Engineer: The target is an Xcc1710-like domain-containing protein: MPLNQEHPDYTYALRAADGRHAKVNEQILQQSFILMPDELVEHWPVPSLGQLQPAHMDAVLALNPAVILLGTGERQQFPSTDVLAACLTRGIGLEAMTNAAAARTYNVLASEGRRVALAMIVGG

The starting design is a 66-residue minibinder: GLIEYAEKGDEEKIIEYVKKKAKTISEFVDLSRFIEVFFLRKNGKFDEKALELFKKIHKVLDKILQ

How does it sit on the target?

Analyst: The structures and binding effects described here are all predictions, not experimental findings. The binder docks through helices 3 and 4. On helix 3, Ile25 rests against target Thr105 and Val108, Val29 against Val67, and Leu40 against Leu88 and Thr89. Binder Ser26, Asp30, Ser32 and Arg33 add polar links, while Glu36 lies near the target's similarly charged Glu95. Binder Phe46, in the connecting loop, covers target Leu84 and Leu88, and helix 4 gathers Phe54, Lys55 and His58 around target Phe78.

Engineer: What does E48L do?

Analyst: It is expected to hurt badly. Glu48, on binder helix 4, only grazes target Thr81, and leucine finds no lasting contact. The mutation swaps a charge for a hydrophobic group at the interface's edge, but these contacts don't explain so large a drop.

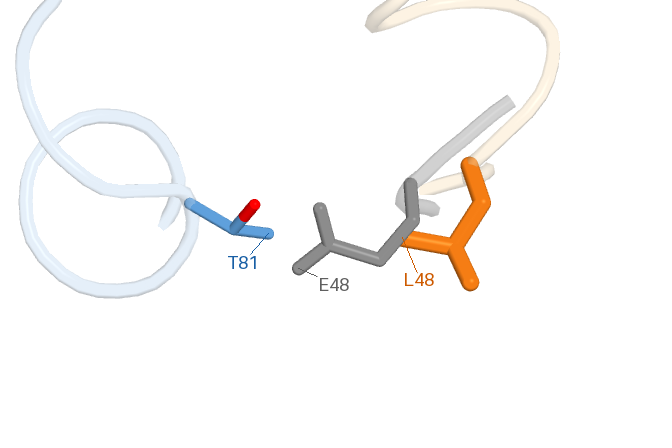
E48L near target Thr81, with the old binder laid onto the new pose, the old side chain gray, the new one orange and target residues blue. The close-ups each come from a single predicted structure, whose polar contacts are dashed; the description keeps to bonds found in a majority of the models.

Engineer: And H58R, farther along that helix?

Analyst: That design comes out far behind the start in the prediction. Binder His58 lies against target Phe78 and Glu95 and hydrogen-bonds to the latter. With arginine, the binder has no reliable placement. Although its charge complements glutamate, arginine probably cannot reproduce the fit of the compact ring.

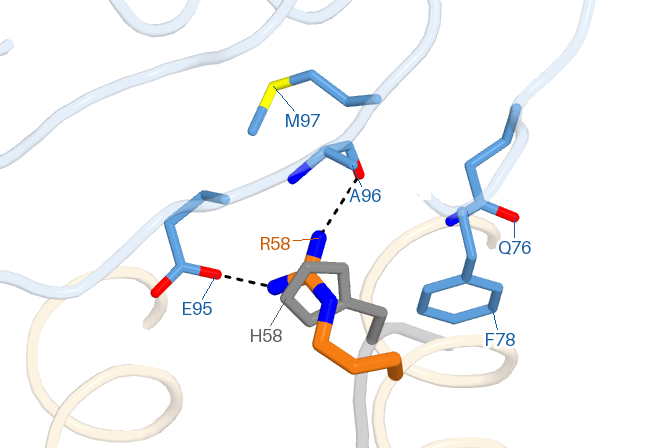
H58R with target Gln76, Phe78, Glu95, Ala96 and Met97.

Engineer: How does K55F fare?

Analyst: It is predicted to be strongly deleterious. Binder Lys55 leans on target Phe78, and phenylalanine leaves the docking uncertain. Two aromatic rings can pair well, but this spot may prefer lysine's flexible chain and water-friendly tip.

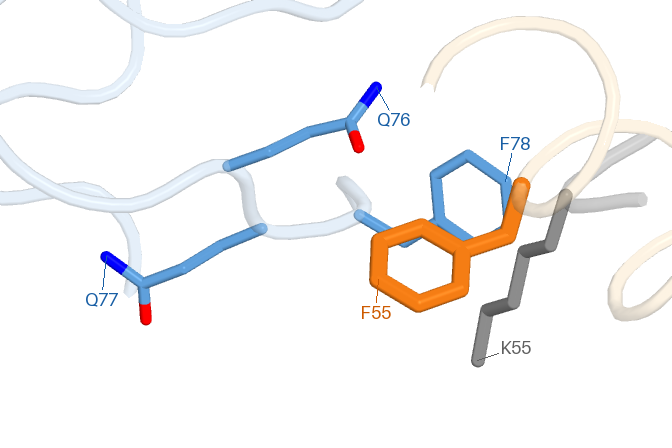
K55F beside target Gln76, Gln77 and Phe78.

Engineer: What about F39L, in helix 3?

Analyst: This mutation is expected to help greatly, and it is carried forward in the working design. Neither side chain keeps a contact with the target, yet binder Phe28 and Val29 now both meet target Glu95. The benefit looks indirect: the smaller leucine may let the binder's helices settle differently.

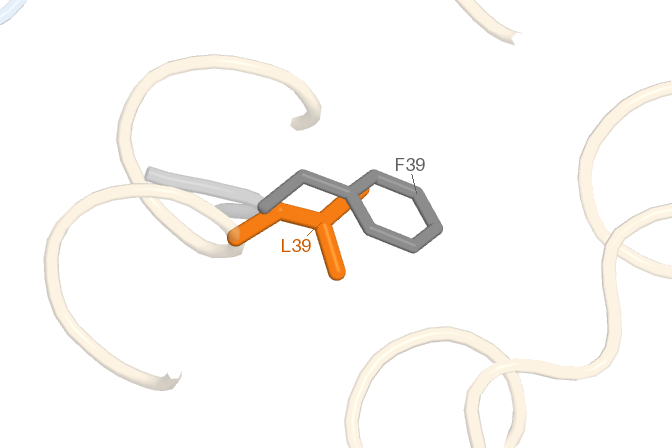
F39L, with no target residue close enough to draw.

Engineer: With Leu39 in place, what does D30Q do?

Analyst: The prediction puts it far behind the working design. Asp30, on binder helix 3, forms a salt bridge with target Arg114, whereas the glutamine design has no dependable pose. Glutamine is longer and uncharged, which suggests that the charge pair, its geometry or both matter.

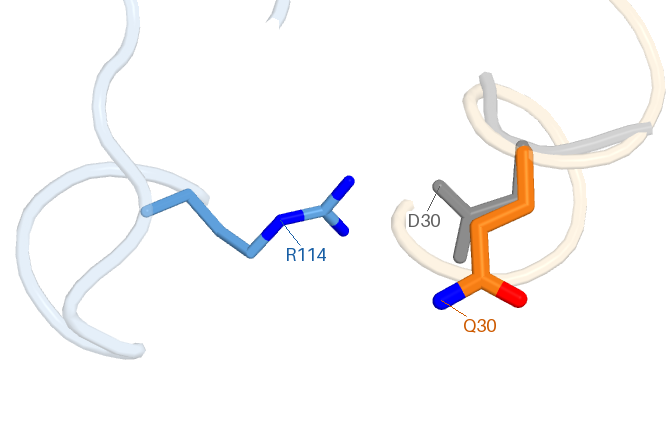
D30Q and target Arg114, with the variant laid onto the earlier design's pose.

Engineer: And V29N, next door?

Analyst: It is expected to hurt severely. Binder Val29 nestles against target Val67 and Glu95, and with asparagine no convincing complex emerges. A polar amide presumably pays for shedding water beside the hydrophobic Val67.

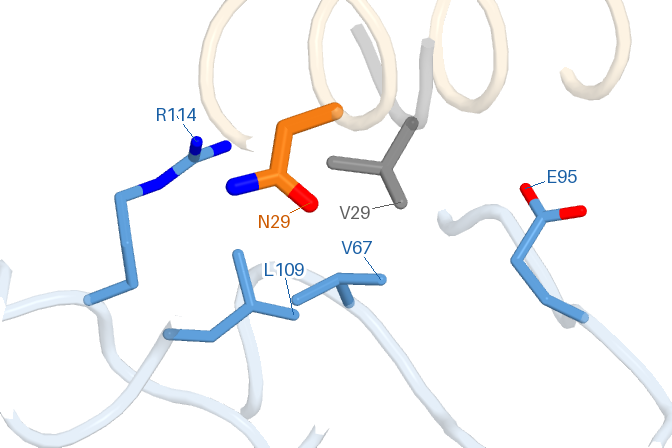
V29N overlaid on the earlier design's pose, with target Val67, Glu95, Leu109 and Arg114.

Engineer: What happens with L65Y, near the binder's C-terminus?

Analyst: It comes out far behind in the prediction. Binder Leu65 has a backbone hydrogen bond with target Arg104. Tyrosine presses against target Ala101 and Arg104 and hydrogen-bonds to Thr105 and the Ala101 backbone. Elsewhere, though, binder Ile25, Phe28 and His58 lose their respective links to target Leu109, Glu95 and the Ala96 backbone. Accommodating the ring may pull the rest of the interface out of position.

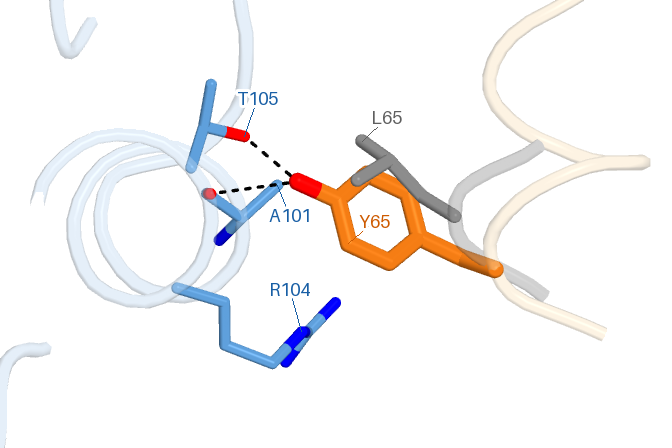
L65Y with target Ala101, Arg104 and Thr105.

Engineer: How about E36S, in helix 3?

Analyst: That is predicted to be beneficial, and it joins F39L in the working design. Binder residue 36 touches target Leu88 as either glutamate or serine. Since Glu36 sits near target Glu95 in the starting design, a plausible reading is that serine eases charge repulsion while preserving the contact.

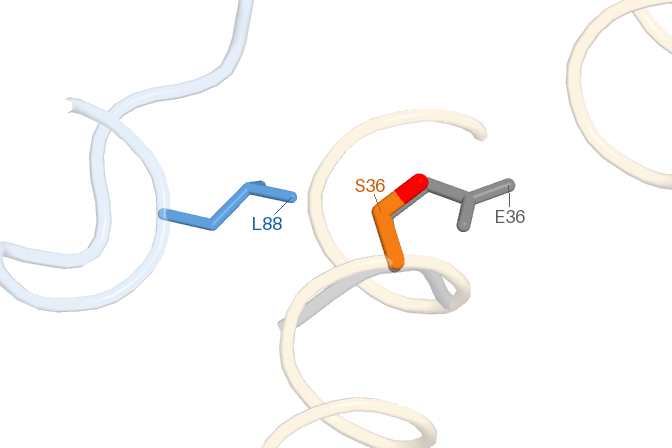
E36S beside target Leu88.

Engineer: What does I57L do on that background?

Analyst: It is predicted to be neutral and is not kept. Neither isomer steadily engages the target from this helix 4 position. Binder Phe54 picks up target Leu94, with no evident benefit.

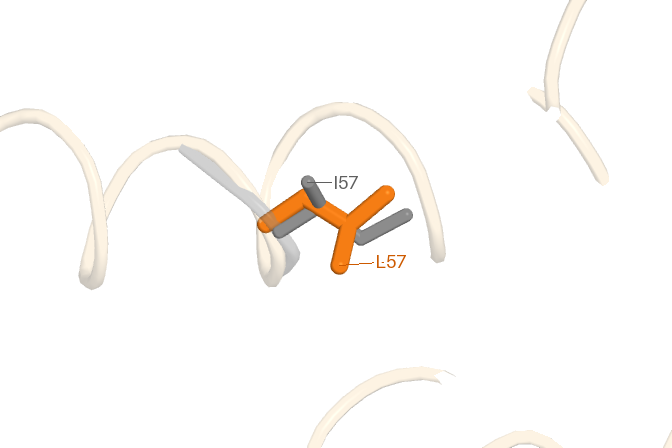
I57L, with no target residue near enough to be shown.

Engineer: And D47T, in the loop before helix 4?

Analyst: The predicted effect is strongly deleterious. Binder Asp47 just brushes target Thr81, and threonine holds no contact. Binder Arg33 also loses its hydrogen bond to the target Gly91 backbone, while Leu40 and His58 lose packing against target Ala85 and Glu95, respectively. Threonine's branching near the backbone may reshape the loop and shift both helices.

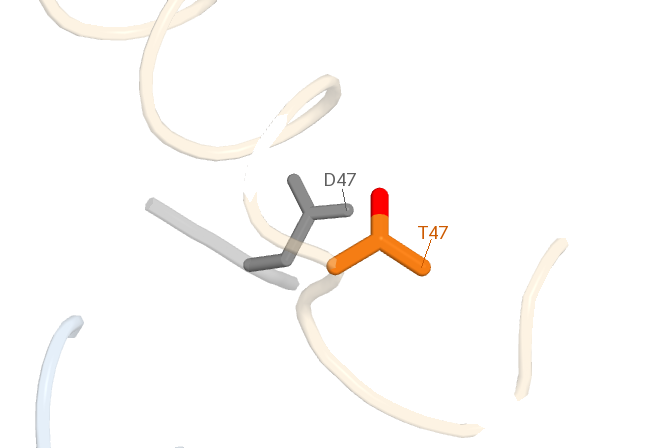
D47T, with the old binder laid onto the new pose and no target residue close enough to draw.

Engineer: Where does L51Y land?

Analyst: Behind the working design in the prediction. Leu51, on binder helix 4, sits against target Thr81. Tyrosine retains that contact, reaches target Phe78 and Leu84, and hydrogen-bonds to the Pro79 backbone. Meanwhile, binder Val29 parts from target Glu95, so the extra bulk may cost some fit elsewhere.

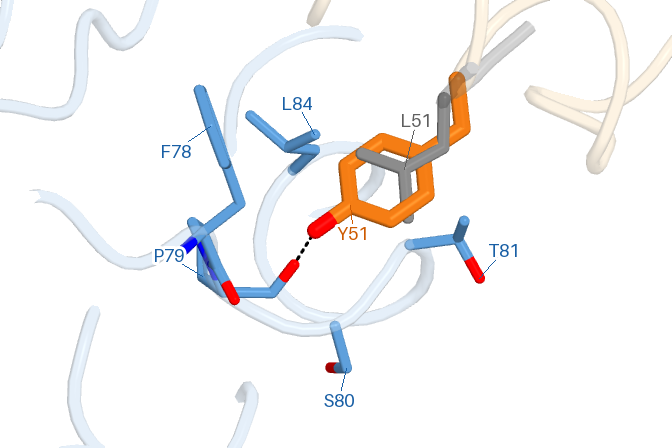
L51Y among target Phe78, Pro79, Ser80, Thr81 and Leu84.

Engineer: Back in the loop, what about D47A?

Analyst: It is expected to make little difference, so Asp47 stays. Alanine skims target Thr81 much as aspartate does, and binder Glu48 now settles against that threonine. The charge at position 47 seems dispensable, which points to shape as the trouble with D47T.

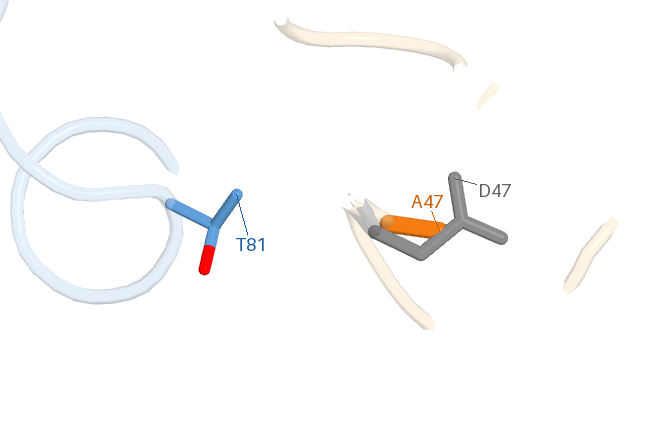
D47A near target Thr81.

Engineer: And L51V?

Analyst: This mutation is expected to hurt considerably. Valine still meets target Thr81, as leucine does, but binder Leu40 loses target Ala85. With both a larger and a smaller replacement trailing, leucine's shape may set the spacing here. Valine is also less suited to a helix.

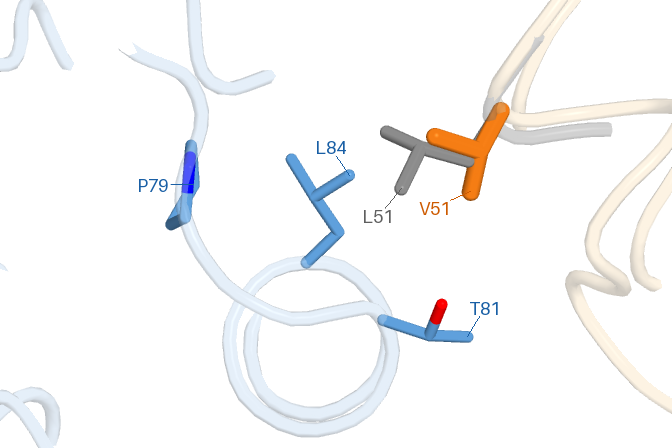
L51V with target Pro79, Thr81 and Leu84.

Engineer: What comes of V37I, in helix 3?

Analyst: It comes out about level in the prediction and is not adopted. Either side chain lies over target Gly91. Binder Glu48 gains packing against target Thr81 while binder Leu40 leaves target Ala85, so the added carbon appears tolerable without offering an advantage.

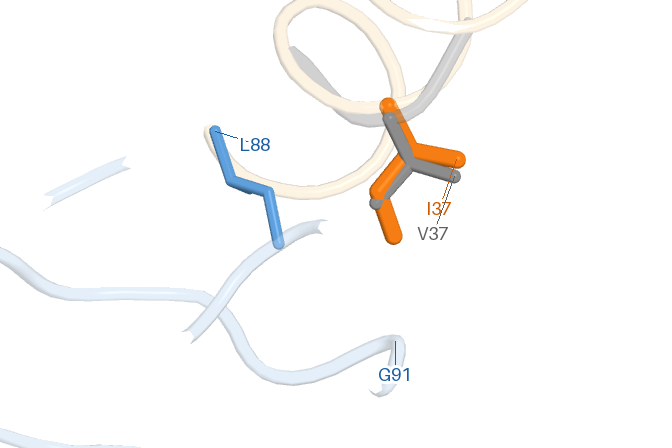
V37I beside target Leu88 and Gly91.

Engineer: How does V29K compare?

Analyst: It is predicted to be highly deleterious. Binder Val29's fit against target Val67 and Glu95 gives way to an uncertain pose. Lysine could in principle pair with the glutamate, but this result and V29N both suggest a need for a compact, nonpolar side chain.

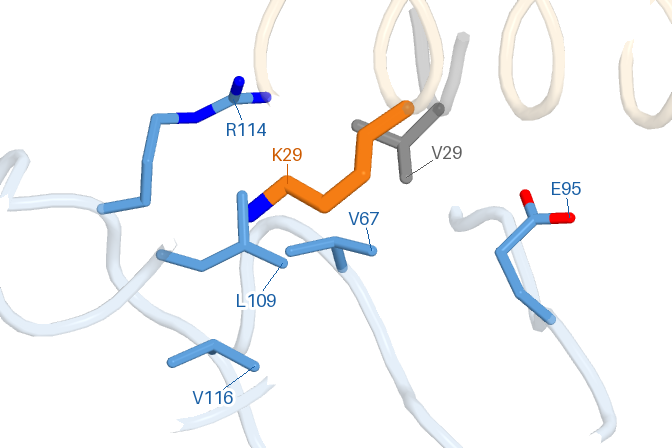
V29K laid onto the earlier design's pose, with target Val67, Glu95, Leu109, Arg114 and Val116.

Engineer: What does E48L do now that the working design carries F39L+E36S?

Analyst: Here it is predicted to be neutral, and Glu48 remains. Both side chains only graze target Thr81, and binder His58 loses its packing against target Glu95. The same mutation falls far behind on the starting design, so its effect seems to depend on the background, though the contacts don't show why.

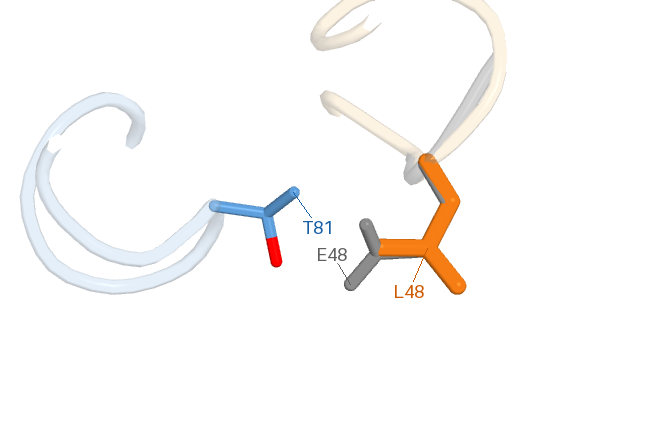
E48L near target Thr81.

Engineer: And I25Q, early in helix 3?

Analyst: That design falls far behind in the prediction. Binder Ile25 covers target Thr105, Val108 and Leu109, and with glutamine the binder cannot be placed with confidence. This largely hydrophobic patch on a target helix probably offers an amide little in exchange for lost water.

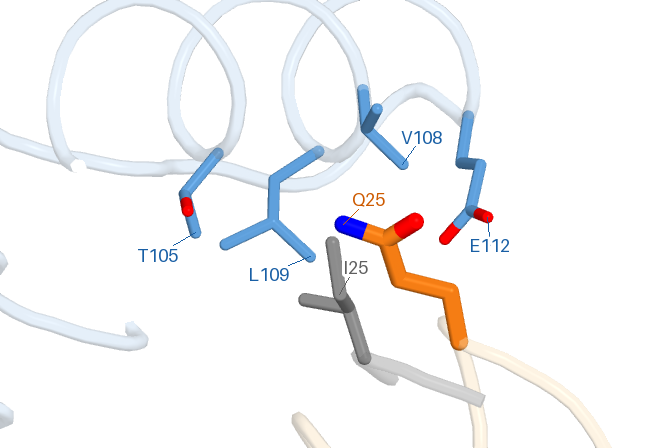
I25Q overlaid on the earlier design's pose, with target Thr105, Val108, Leu109 and Glu112.

Engineer: What about its neighbor, with S26Y?

Analyst: It is expected neither to help nor to hurt, so serine stays. Binder Ser26 hydrogen-bonds to target Glu112 and Arg114. Tyrosine instead lies against those two plus Val108 and Leu109, while binder Ile25 loses target Val108 and binder Arg33 loses its bond to the target Gly91 backbone. The new packing may roughly offset the losses.

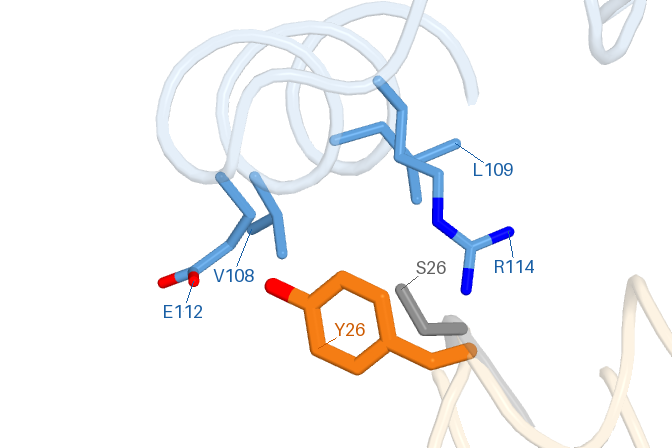
S26Y with target Val108, Leu109, Glu112 and Arg114.

Engineer: And S26R?

Analyst: The prediction is strongly deleterious. Where binder Ser26 bridges target Glu112 and Arg114, arginine yields no trustworthy arrangement. Since tyrosine is tolerated, size alone is an unlikely cause, and repulsion from Arg114 is more plausible.

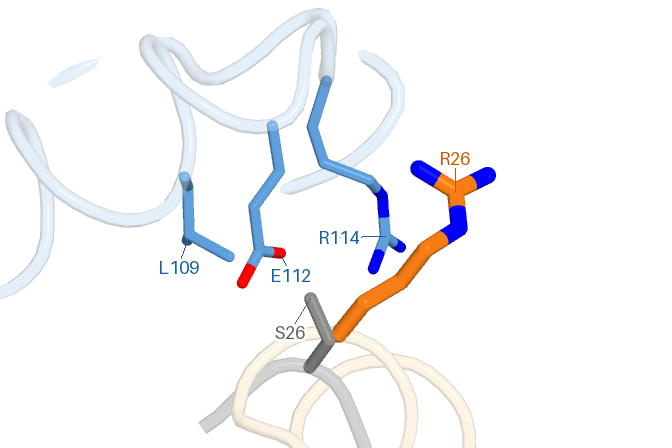
S26R laid onto the earlier design's pose, with target Leu109, Glu112 and Arg114.

Engineer: Which design is best overall?

Analyst: F39L+E36S, which comes out far ahead of the start in the prediction and has a confidently modelled interface. Its sequence is: GLIEYAEKGDEEKIIEYVKKKAKTISEFVDLSRFISVFLLRKNGKFDEKALELFKKIHKVLDKILQ

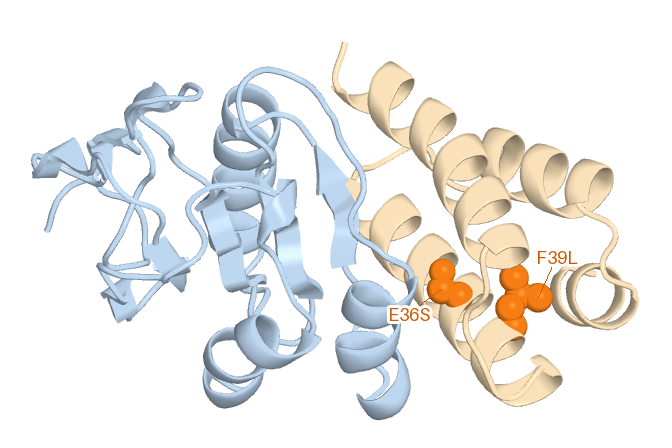
The whole final complex, with the target pale blue, the binder pale orange and the F39L+E36S side chains as orange spheres.

Engineer: So what does this target want from a binder?

Analyst: On binder helix 3, the predictions favor nonpolar Ile25 and Val29, facing the target's Val108 patch and Val67, and acidic Asp30 opposite target Arg114. Position 26 accepts serine or tyrosine. Small, uncharged serine is preferred to glutamate at 36, and leucine to phenylalanine at 39, although that position has no steady contact.

On helix 4, they favor medium-sized Leu51 against target Thr81, Lys55 against Phe78, and His58 spanning Phe78 and Glu95. Binder Leu40, Phe46 and Phe54 cover the hydrophobic surface around target Leu84 and Leu88, though no mutation tests them.

The predictions argue against polar residues at binder positions 25 and 29, glutamine at 30, arginine at 26 or 58, threonine at 47, valine at 51, and aromatic replacements at 51, 55 or 65. Extra local contacts can come with losses elsewhere, so the favored designs preserve the fit of both helices together.